# Side-chain changes in a minibinder against Paenibacillus thioredoxin

The target is thioredoxin from Paenibacillus, a small protein that reduces disulfide bonds. The site is a largely nonpolar surface around its WCGPC active-site motif.

Target sequence: MAIQHATDQNFNQLVQGNGVTVVNFWASWCGPCRMYAPILEAFANEAEGKVSVIKVNVDENPVTSAQYSIMSIPSTLIFQNSTLKYKETGILPARTLRTLVTGEAE

Starting binder, 75 residues: RSVREILFDFIREFRRSGDQRYLDSEARRKFERFVDVIEEYEEYGGGDDDDDEYYLELAEDFADSYLRAYERFHR

In silico complex, binder last:
Amino acid sequence: MAIQHATDQNFNQLVQGNGVTVVNFWASWCGPCRMYAPILEAFANEAEGKVSVIKVNVDENPVTSAQYSIMSIPSTLIFQNSTLKYKETGILPARTLRTLVTGEAE
Amino acid sequence: RSVREILFDFIREFRRSGDQRYLDSEARRKFERFVDVIEEYEEYGGGDDDDDEYYLELAEDFADSYLRAYERFHR
Repeated sequence: MAIQHATDQNFNQLVQGNGVTVVNFWASWCGPCRMYAPILEAFANEAEGKVSVIKVNVDENPVTSAQYSIMSIPSTLIFQNSTLKYKETGILPARTLRTLVTGEAE
Repeated sequence: RSVREILFDFIREFRRSGDQRYLDSEARRKFERFVDVIEEYEEYGGGDDDDDEYYLELAEDFADSYLRAYERFHR
């Protein structure tokens, strides 16, 4: 599976390192999050080996969610070289993800 | 698995979940268009990989409309 699931205990470790990490915040009660999941899966498969994609369940991981002030879901964070570069609320199209990760990963 | 297979599996699960009842008329129209395209491909024996971006765009357009309707319902 191309997408990893983070916890409050390992989140910081998962976003560390050189390269680009895309983080999706979701919950099981969130219908639109369930629709965004296949879009993210398609992106993660396309970007396998180039970009890391992780998901954070906000009900199970309140510390991480609070740390980044996640006020609504779905939400997306993009880390580059261990630094938070983008935070977006809502549905982030795969085309937009490609632009953000390609332009920033170089 | 392919983009179309991923989206087809989503459609099957979405129909079973009962989540369609949360769609407003706009989101429902976008869902129906999205489904028609995904199912038409299977029925006619297929497009090529160039169609994947088009399928994702339809899925994303539906997802955005669904999120907007969902937010109004659960504000």

On the target, W29 and C30 lead into a helical stretch bearing G31, P32, R34, M35, P38, I39, E41, A42 and N45. Loop residues P74, G90, I91 and P93, with helical A94 and R98, complete the site. The binder meets it mainly through helix 4, with further contacts from its N-terminus and other helices.

All structures and outcomes here are computed, and none has been checked by experiment. Each mutant is compared with the template, the best design so far, which is initially the starting binder. Changes always refer to binder residues.

## 1. L67→Q

L67→Q is expected to enhance affinity greatly. On helix 4, leucine rests against target P32, P74, G90 and I91. Glutamine keeps P32 and I91 and adds a hydrogen bond to the I91 backbone. Satisfying a polar backbone group at this loop probably explains the gain, though contacts also shift elsewhere. This mutant becomes the template.

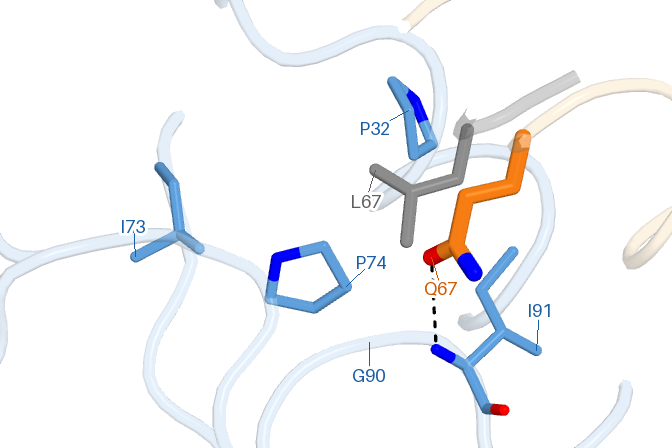
L67→Q beside target P32, I73, P74, G90 and I91, with the old side chain gray, the new one orange and target residues blue. The close-ups each come from a single predicted structure, whose polar contacts are dashed; only those that persist from model to model count as bonds in the text.

## 2. A63→Y

The predicted effect of A63→Y is negative. Alanine, on helix 4, touches only target I91, while tyrosine also reaches P32, M35 and Y36. Binder Q67 loses its packing against I91, suggesting that the ring crowds its neighbor. The template keeps A63.

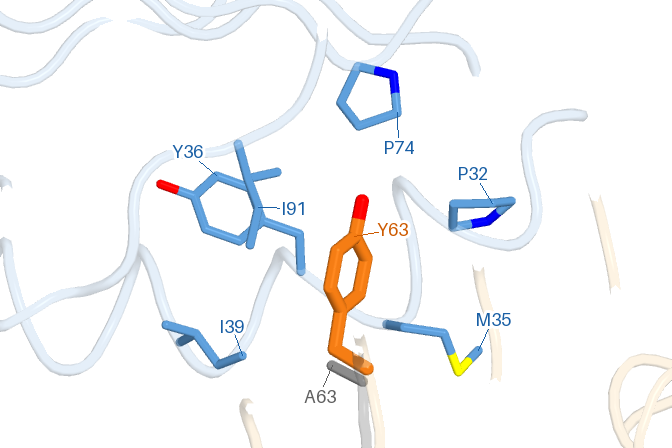
A63→Y with target P32, M35, Y36 and I91.

## 3. L56→Y

L56→Y brings a large predicted loss. Leucine, earlier on helix 4, sits against target I39 and A42. Tyrosine leaves I39, contacts A42 and A94, and hydrogen-bonds to E46 and the backbones of A42 and F43. Binder A63 and Q67 both stop packing against target I91, so fitting the ring may displace the helix. Leucine stays.

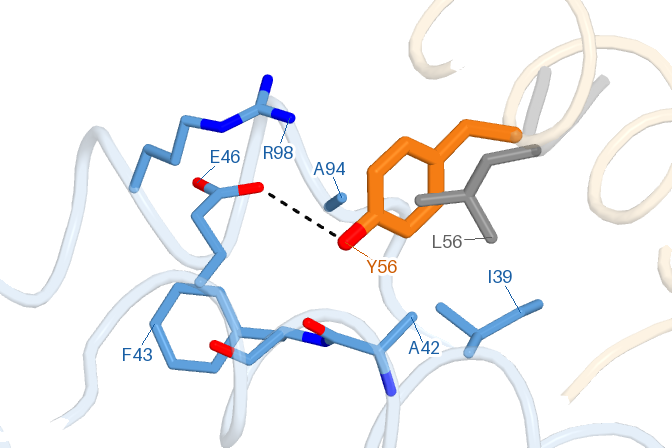
L56→Y among target I39, A42, F43, E46 and A94.

## 4. Y66→D

With Y66→D, the design is far less likely to bind, by the model. The helix 4 tyrosine covers target G31 and M35, and the mutant cannot be placed reliably on the target. Replacing a broad ring with a short, charged group plausibly suits this nonpolar patch poorly. The change is dropped.

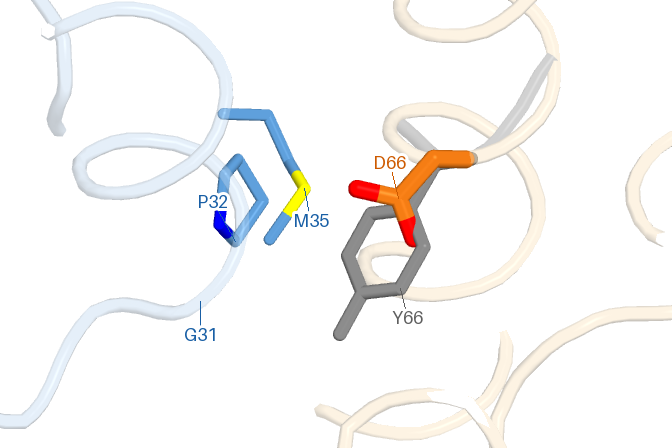
Y66→D, with the mutant laid onto the template's pose, near target G31, P32 and M35.

## 5. A63→K

A63→K is predicted to be very harmful. Alanine fits against target I91, but the lysine mutant has no dependable modelled arrangement from which to read contacts. Together with the tyrosine result, this suggests limited room, and burying a charge may add to the cost. Alanine is retained.

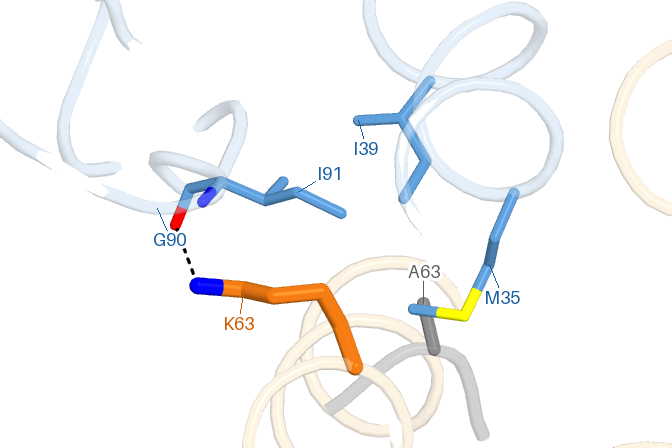
A63→K near target M35, I39, G90 and I91.

## 6. D19→E

D19→E is expected to reduce affinity sharply. From helix 2, aspartate forms a salt bridge with target R34 and touches M35. Glutamate preserves the bridge but loses M35. The extra methylene may spoil the local fit, although so small a contact difference hardly explains the size of the effect. D19 stays.

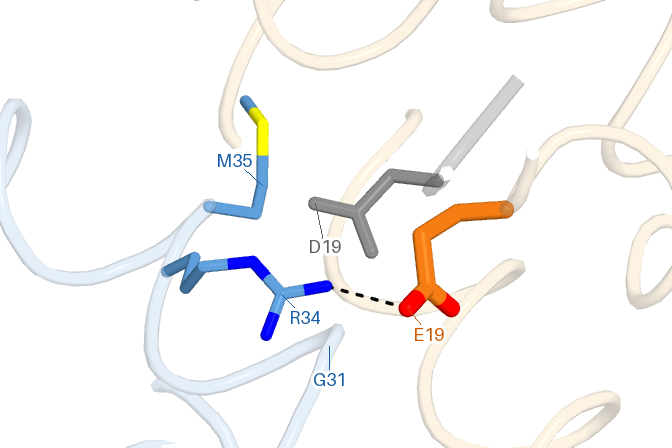
D19→E beside target G31, R34 and M35.

## 7. Y70→W

Y70→W is predicted to be harmless, with no clear gain. Near the end of helix 4, tyrosine lies over target G31 and P32. Tryptophan keeps both and adds C30, while contacts with target M35 reshuffle elsewhere. Either ring seems adequate, and the template keeps tyrosine.

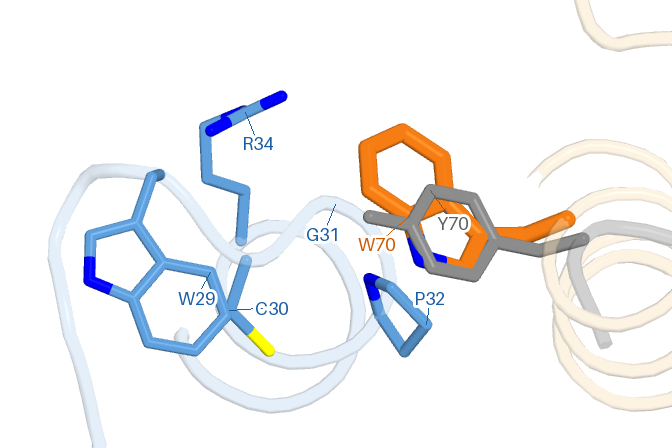
Y70→W with target W29, C30, G31, P32 and R34.

## 8. F10→L

A large predicted loss follows F10→L. The helix 1 phenylalanine spans target M35 and P38, whereas leucine reaches only P38. The ring's reach to M35 appears important, and new contacts along binder helix 4 do not make up for it. The change is discarded.

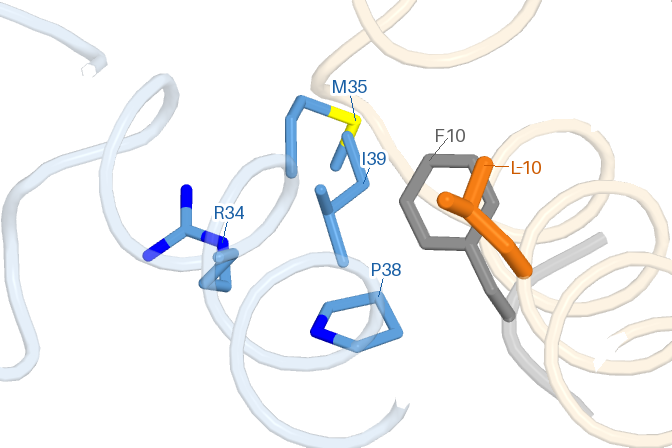
F10→L near target R34, M35, P38 and I39.

## 9. E60→I

For E60→I, the predicted effect is strongly negative. Glutamate extends from helix 4 along target I39 and P93 to hydrogen-bond with the A94 backbone. Isoleucine touches A94 and L97, but its side chain cannot make that bond, a likely source of the loss. The salt bridge from binder E53 to target R98 also disappears, as does packing against target I91. E60 remains.

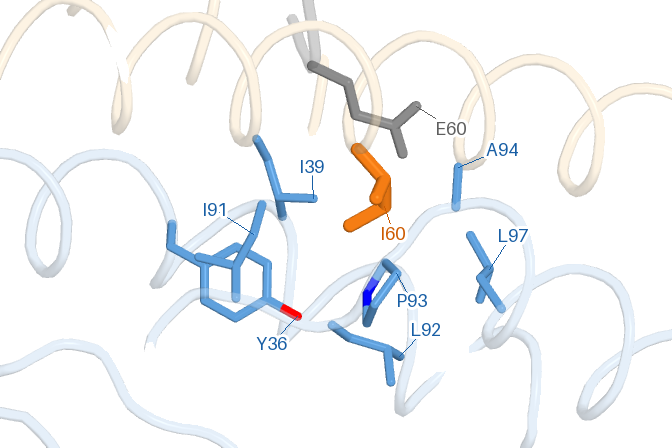
E60→I among target I39, I91, P93, A94 and L97.

## 10. D9→E

D9→E leaves predicted affinity about the same. Neither acid makes a lasting contact with the target from this helix 1 position, which probably explains why extra length matters so little compared with binder position 19. The template is unchanged.

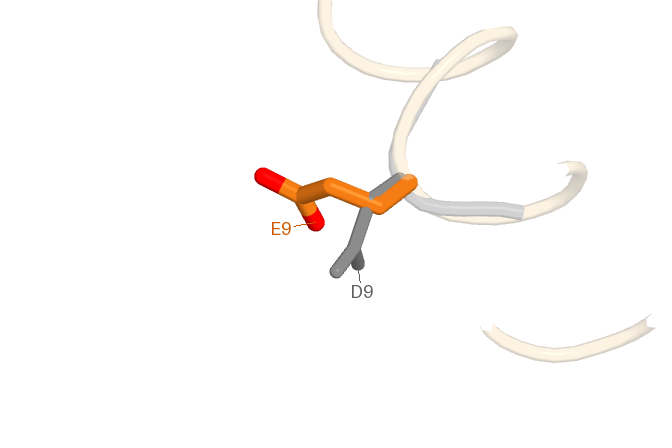
D9→E, with no target residue close enough to be drawn.

## 11. F62→V

By the model, F62→V makes binding much less likely. Phenylalanine on helix 4 presses against target M35, which valine only grazes. Valine seems too short to cover the methionine, and its branching near the backbone is also less favorable in a helix. F62 is kept.

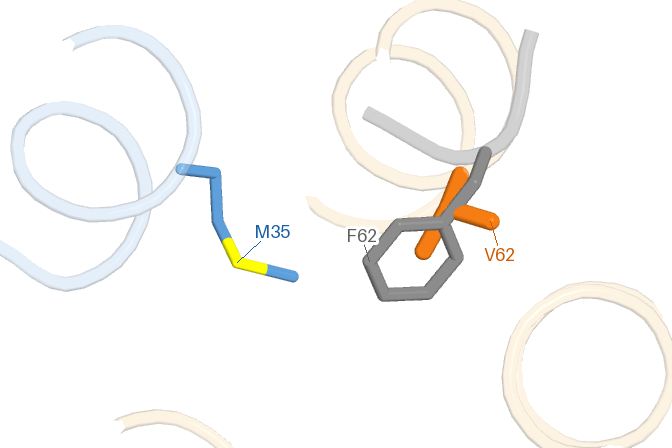
F62→V beside target M35.

## 12. L56→F

L56→F is predicted to be highly harmful. Phenylalanine retains leucine's contacts with target I39 and A42 and adds F43 and A94. However, binder D52 comes close to the like-charged target E46, and binder Q67 loses its packing against target I91. Both rings tried here disturb that distant packing, suggesting that bulk shifts helix 4. Leucine stays.

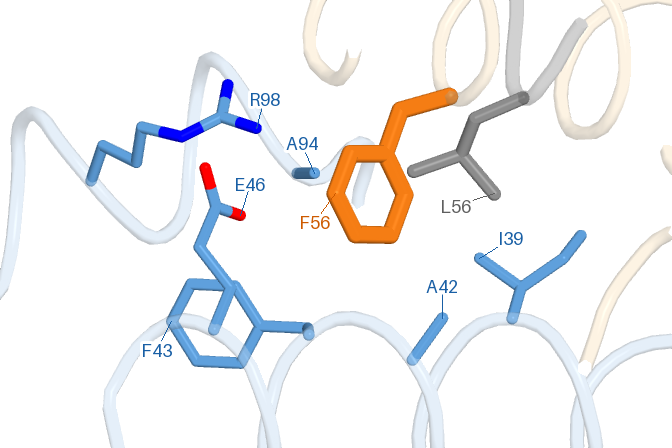
L56→F among target I39, A42, F43, E46 and A94.

## 13. E60→V

E60→V is expected to reduce affinity greatly. Valine touches target A94 but gives up glutamate's bond to that backbone and its contacts with I39 and P93. Packing against target I91 is lost too. As with isoleucine, a branched nonpolar group apparently cannot replace a long hydrogen-bond acceptor. The template keeps E60.

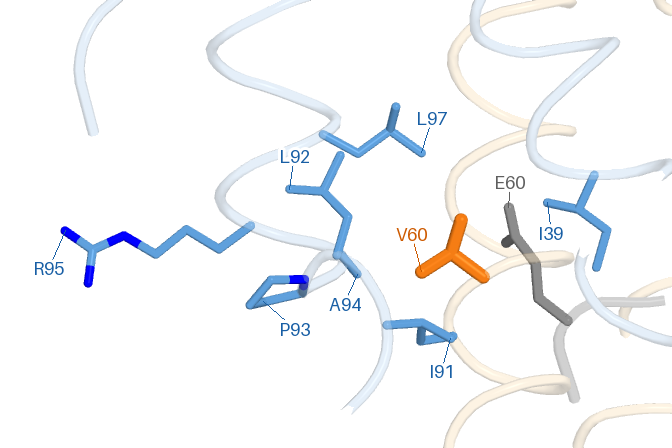
E60→V with target I39, I91, P93 and A94.

## 14. Q67→W

Q67→W produces a large predicted loss. Tryptophan contacts target T89 and G90 as well as P32 and I91, but lacks glutamine's hydrogen bond to the I91 backbone. Leucine lacks it too, so the bond appears to matter more than wider coverage. Q67 is carried forward.

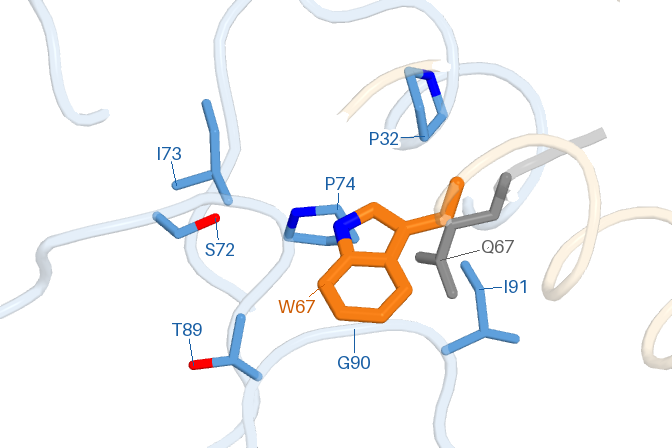
Q67→W beside target P32, T89, G90 and I91.

## 15. A69→S

The predicted effect of A69→S is neutral. Although the position is on helix 4, neither residue engages the target consistently, so the added hydroxyl probably has little to influence. Some contacts with target M35 shift elsewhere. The template stands.

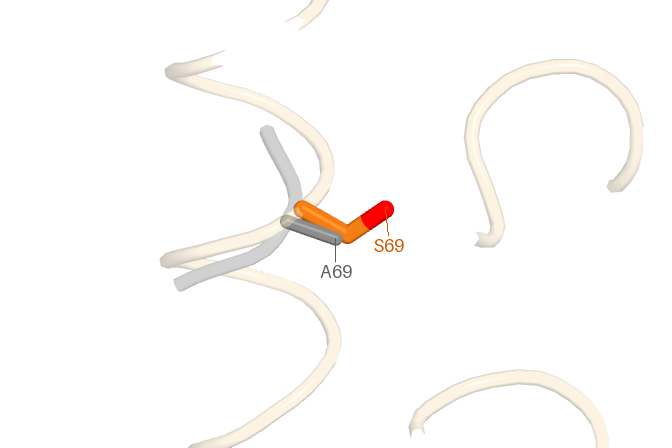
A69→S, with no target residue near enough to appear.

## 16. D19→Y

The D19→Y mutant is much less likely to bind, by the model. Tyrosine lies against target G31 and R34 and hydrogen-bonds to the S28 backbone, but forfeits the R34 salt bridge and the M35 contact. Taken with glutamate, this suggests that aspartate's compact shape matters, probably alongside its charge. D19 remains.

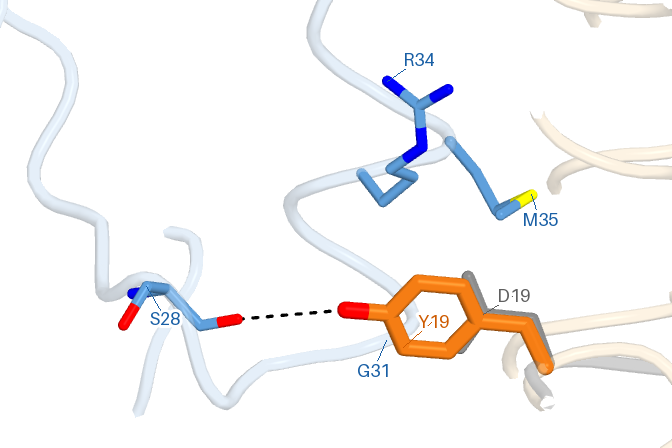
D19→Y near target S28, G31, R34 and M35.

## 17. V3→W

V3→W has a strongly negative predicted effect. Valine, early in helix 1, just brushes target A42, while tryptophan settles against it. Binder R1 loses its backbone hydrogen bond to target N45, and binder I6 and F14 lose target A42 and M35, respectively. The large ring may push helix 1 out of position. Valine is retained.

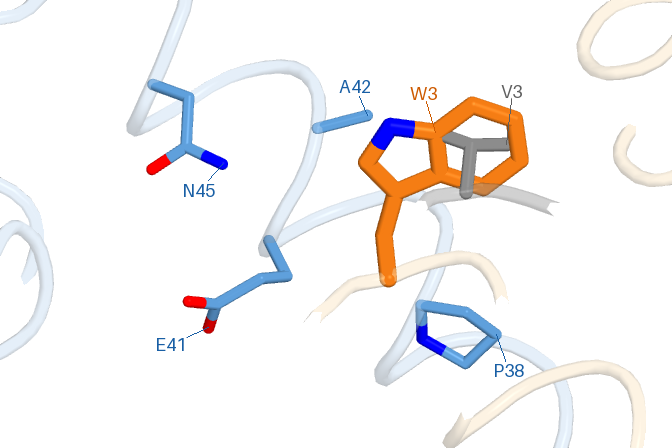
V3→W, with the template laid onto the mutant's pose, beside target P38, E41, A42 and N45.

## 18. A59→H

A59→H is predicted to be helpful. In the template, this helix 4 alanine has no persistent target contact. Histidine reaches target M35, P38 and I39 and hydrogen-bonds to the M35 backbone. It probably fills unused space while supplying a polar partner. This mutant becomes the template.

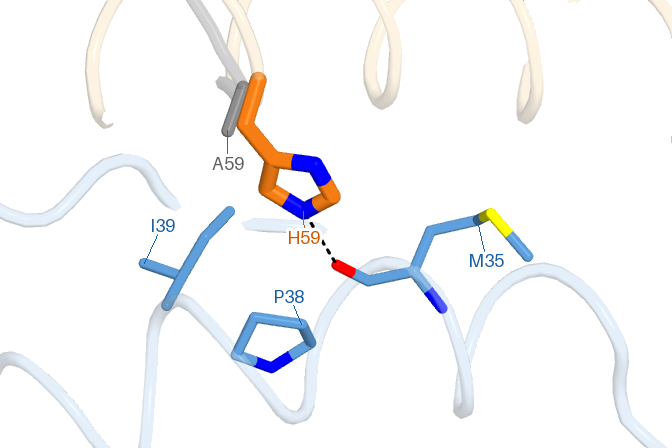
A59→H with target M35, P38 and I39.

## The final design

The best design carries L67→Q and A59→H. Its interface is modelled with confidence, and it shows a large predicted gain over the starting binder.

Final sequence: RSVREILFDFIREFRRSGDQRYLDSEARRKFERFVDVIEEYEEYGGGDDDDDEYYLELHEDFADSYQRAYERFHR

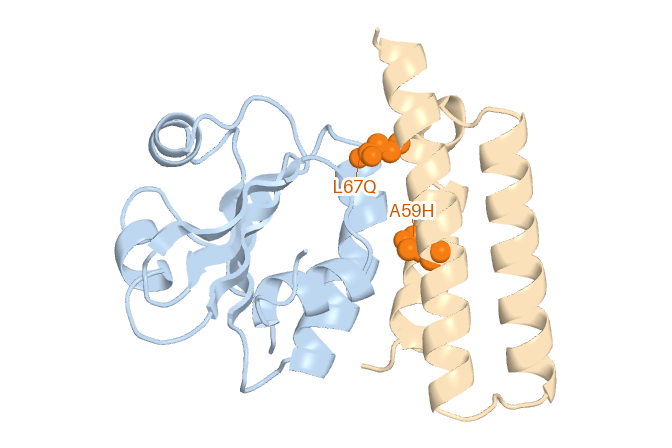
The final complex, with the target pale blue, the binder pale orange and the changed side chains, H59 and Q67, as orange spheres.

## What this target wants from a binder

The predictions favor polar side chains that lie along nonpolar surface and end in a hydrogen bond to the target's backbone. Binder Q67 does this at target I91, binder E60 at target A94, and binder H59 at target M35.

Around target M35, they favor aromatic rings at binder positions 10, 62 and 66, plus a short aspartate at 19 paired with target R34. Binder position 56 does best with leucine and 63 with alanine among the residues tried, while 70 accepts tyrosine or tryptophan. Conservative changes at 9 and 69, away from the target, make little predicted difference.

The model disfavors extra bulk at binder positions 3, 56 and 63, loss of the rings around target M35, and longer replacements for binder D19. It also disfavors trading the hydrogen bonds from binder E60 or Q67 for nonpolar contact. A larger side chain appears to help where there is room for it and the existing anchors stay in place.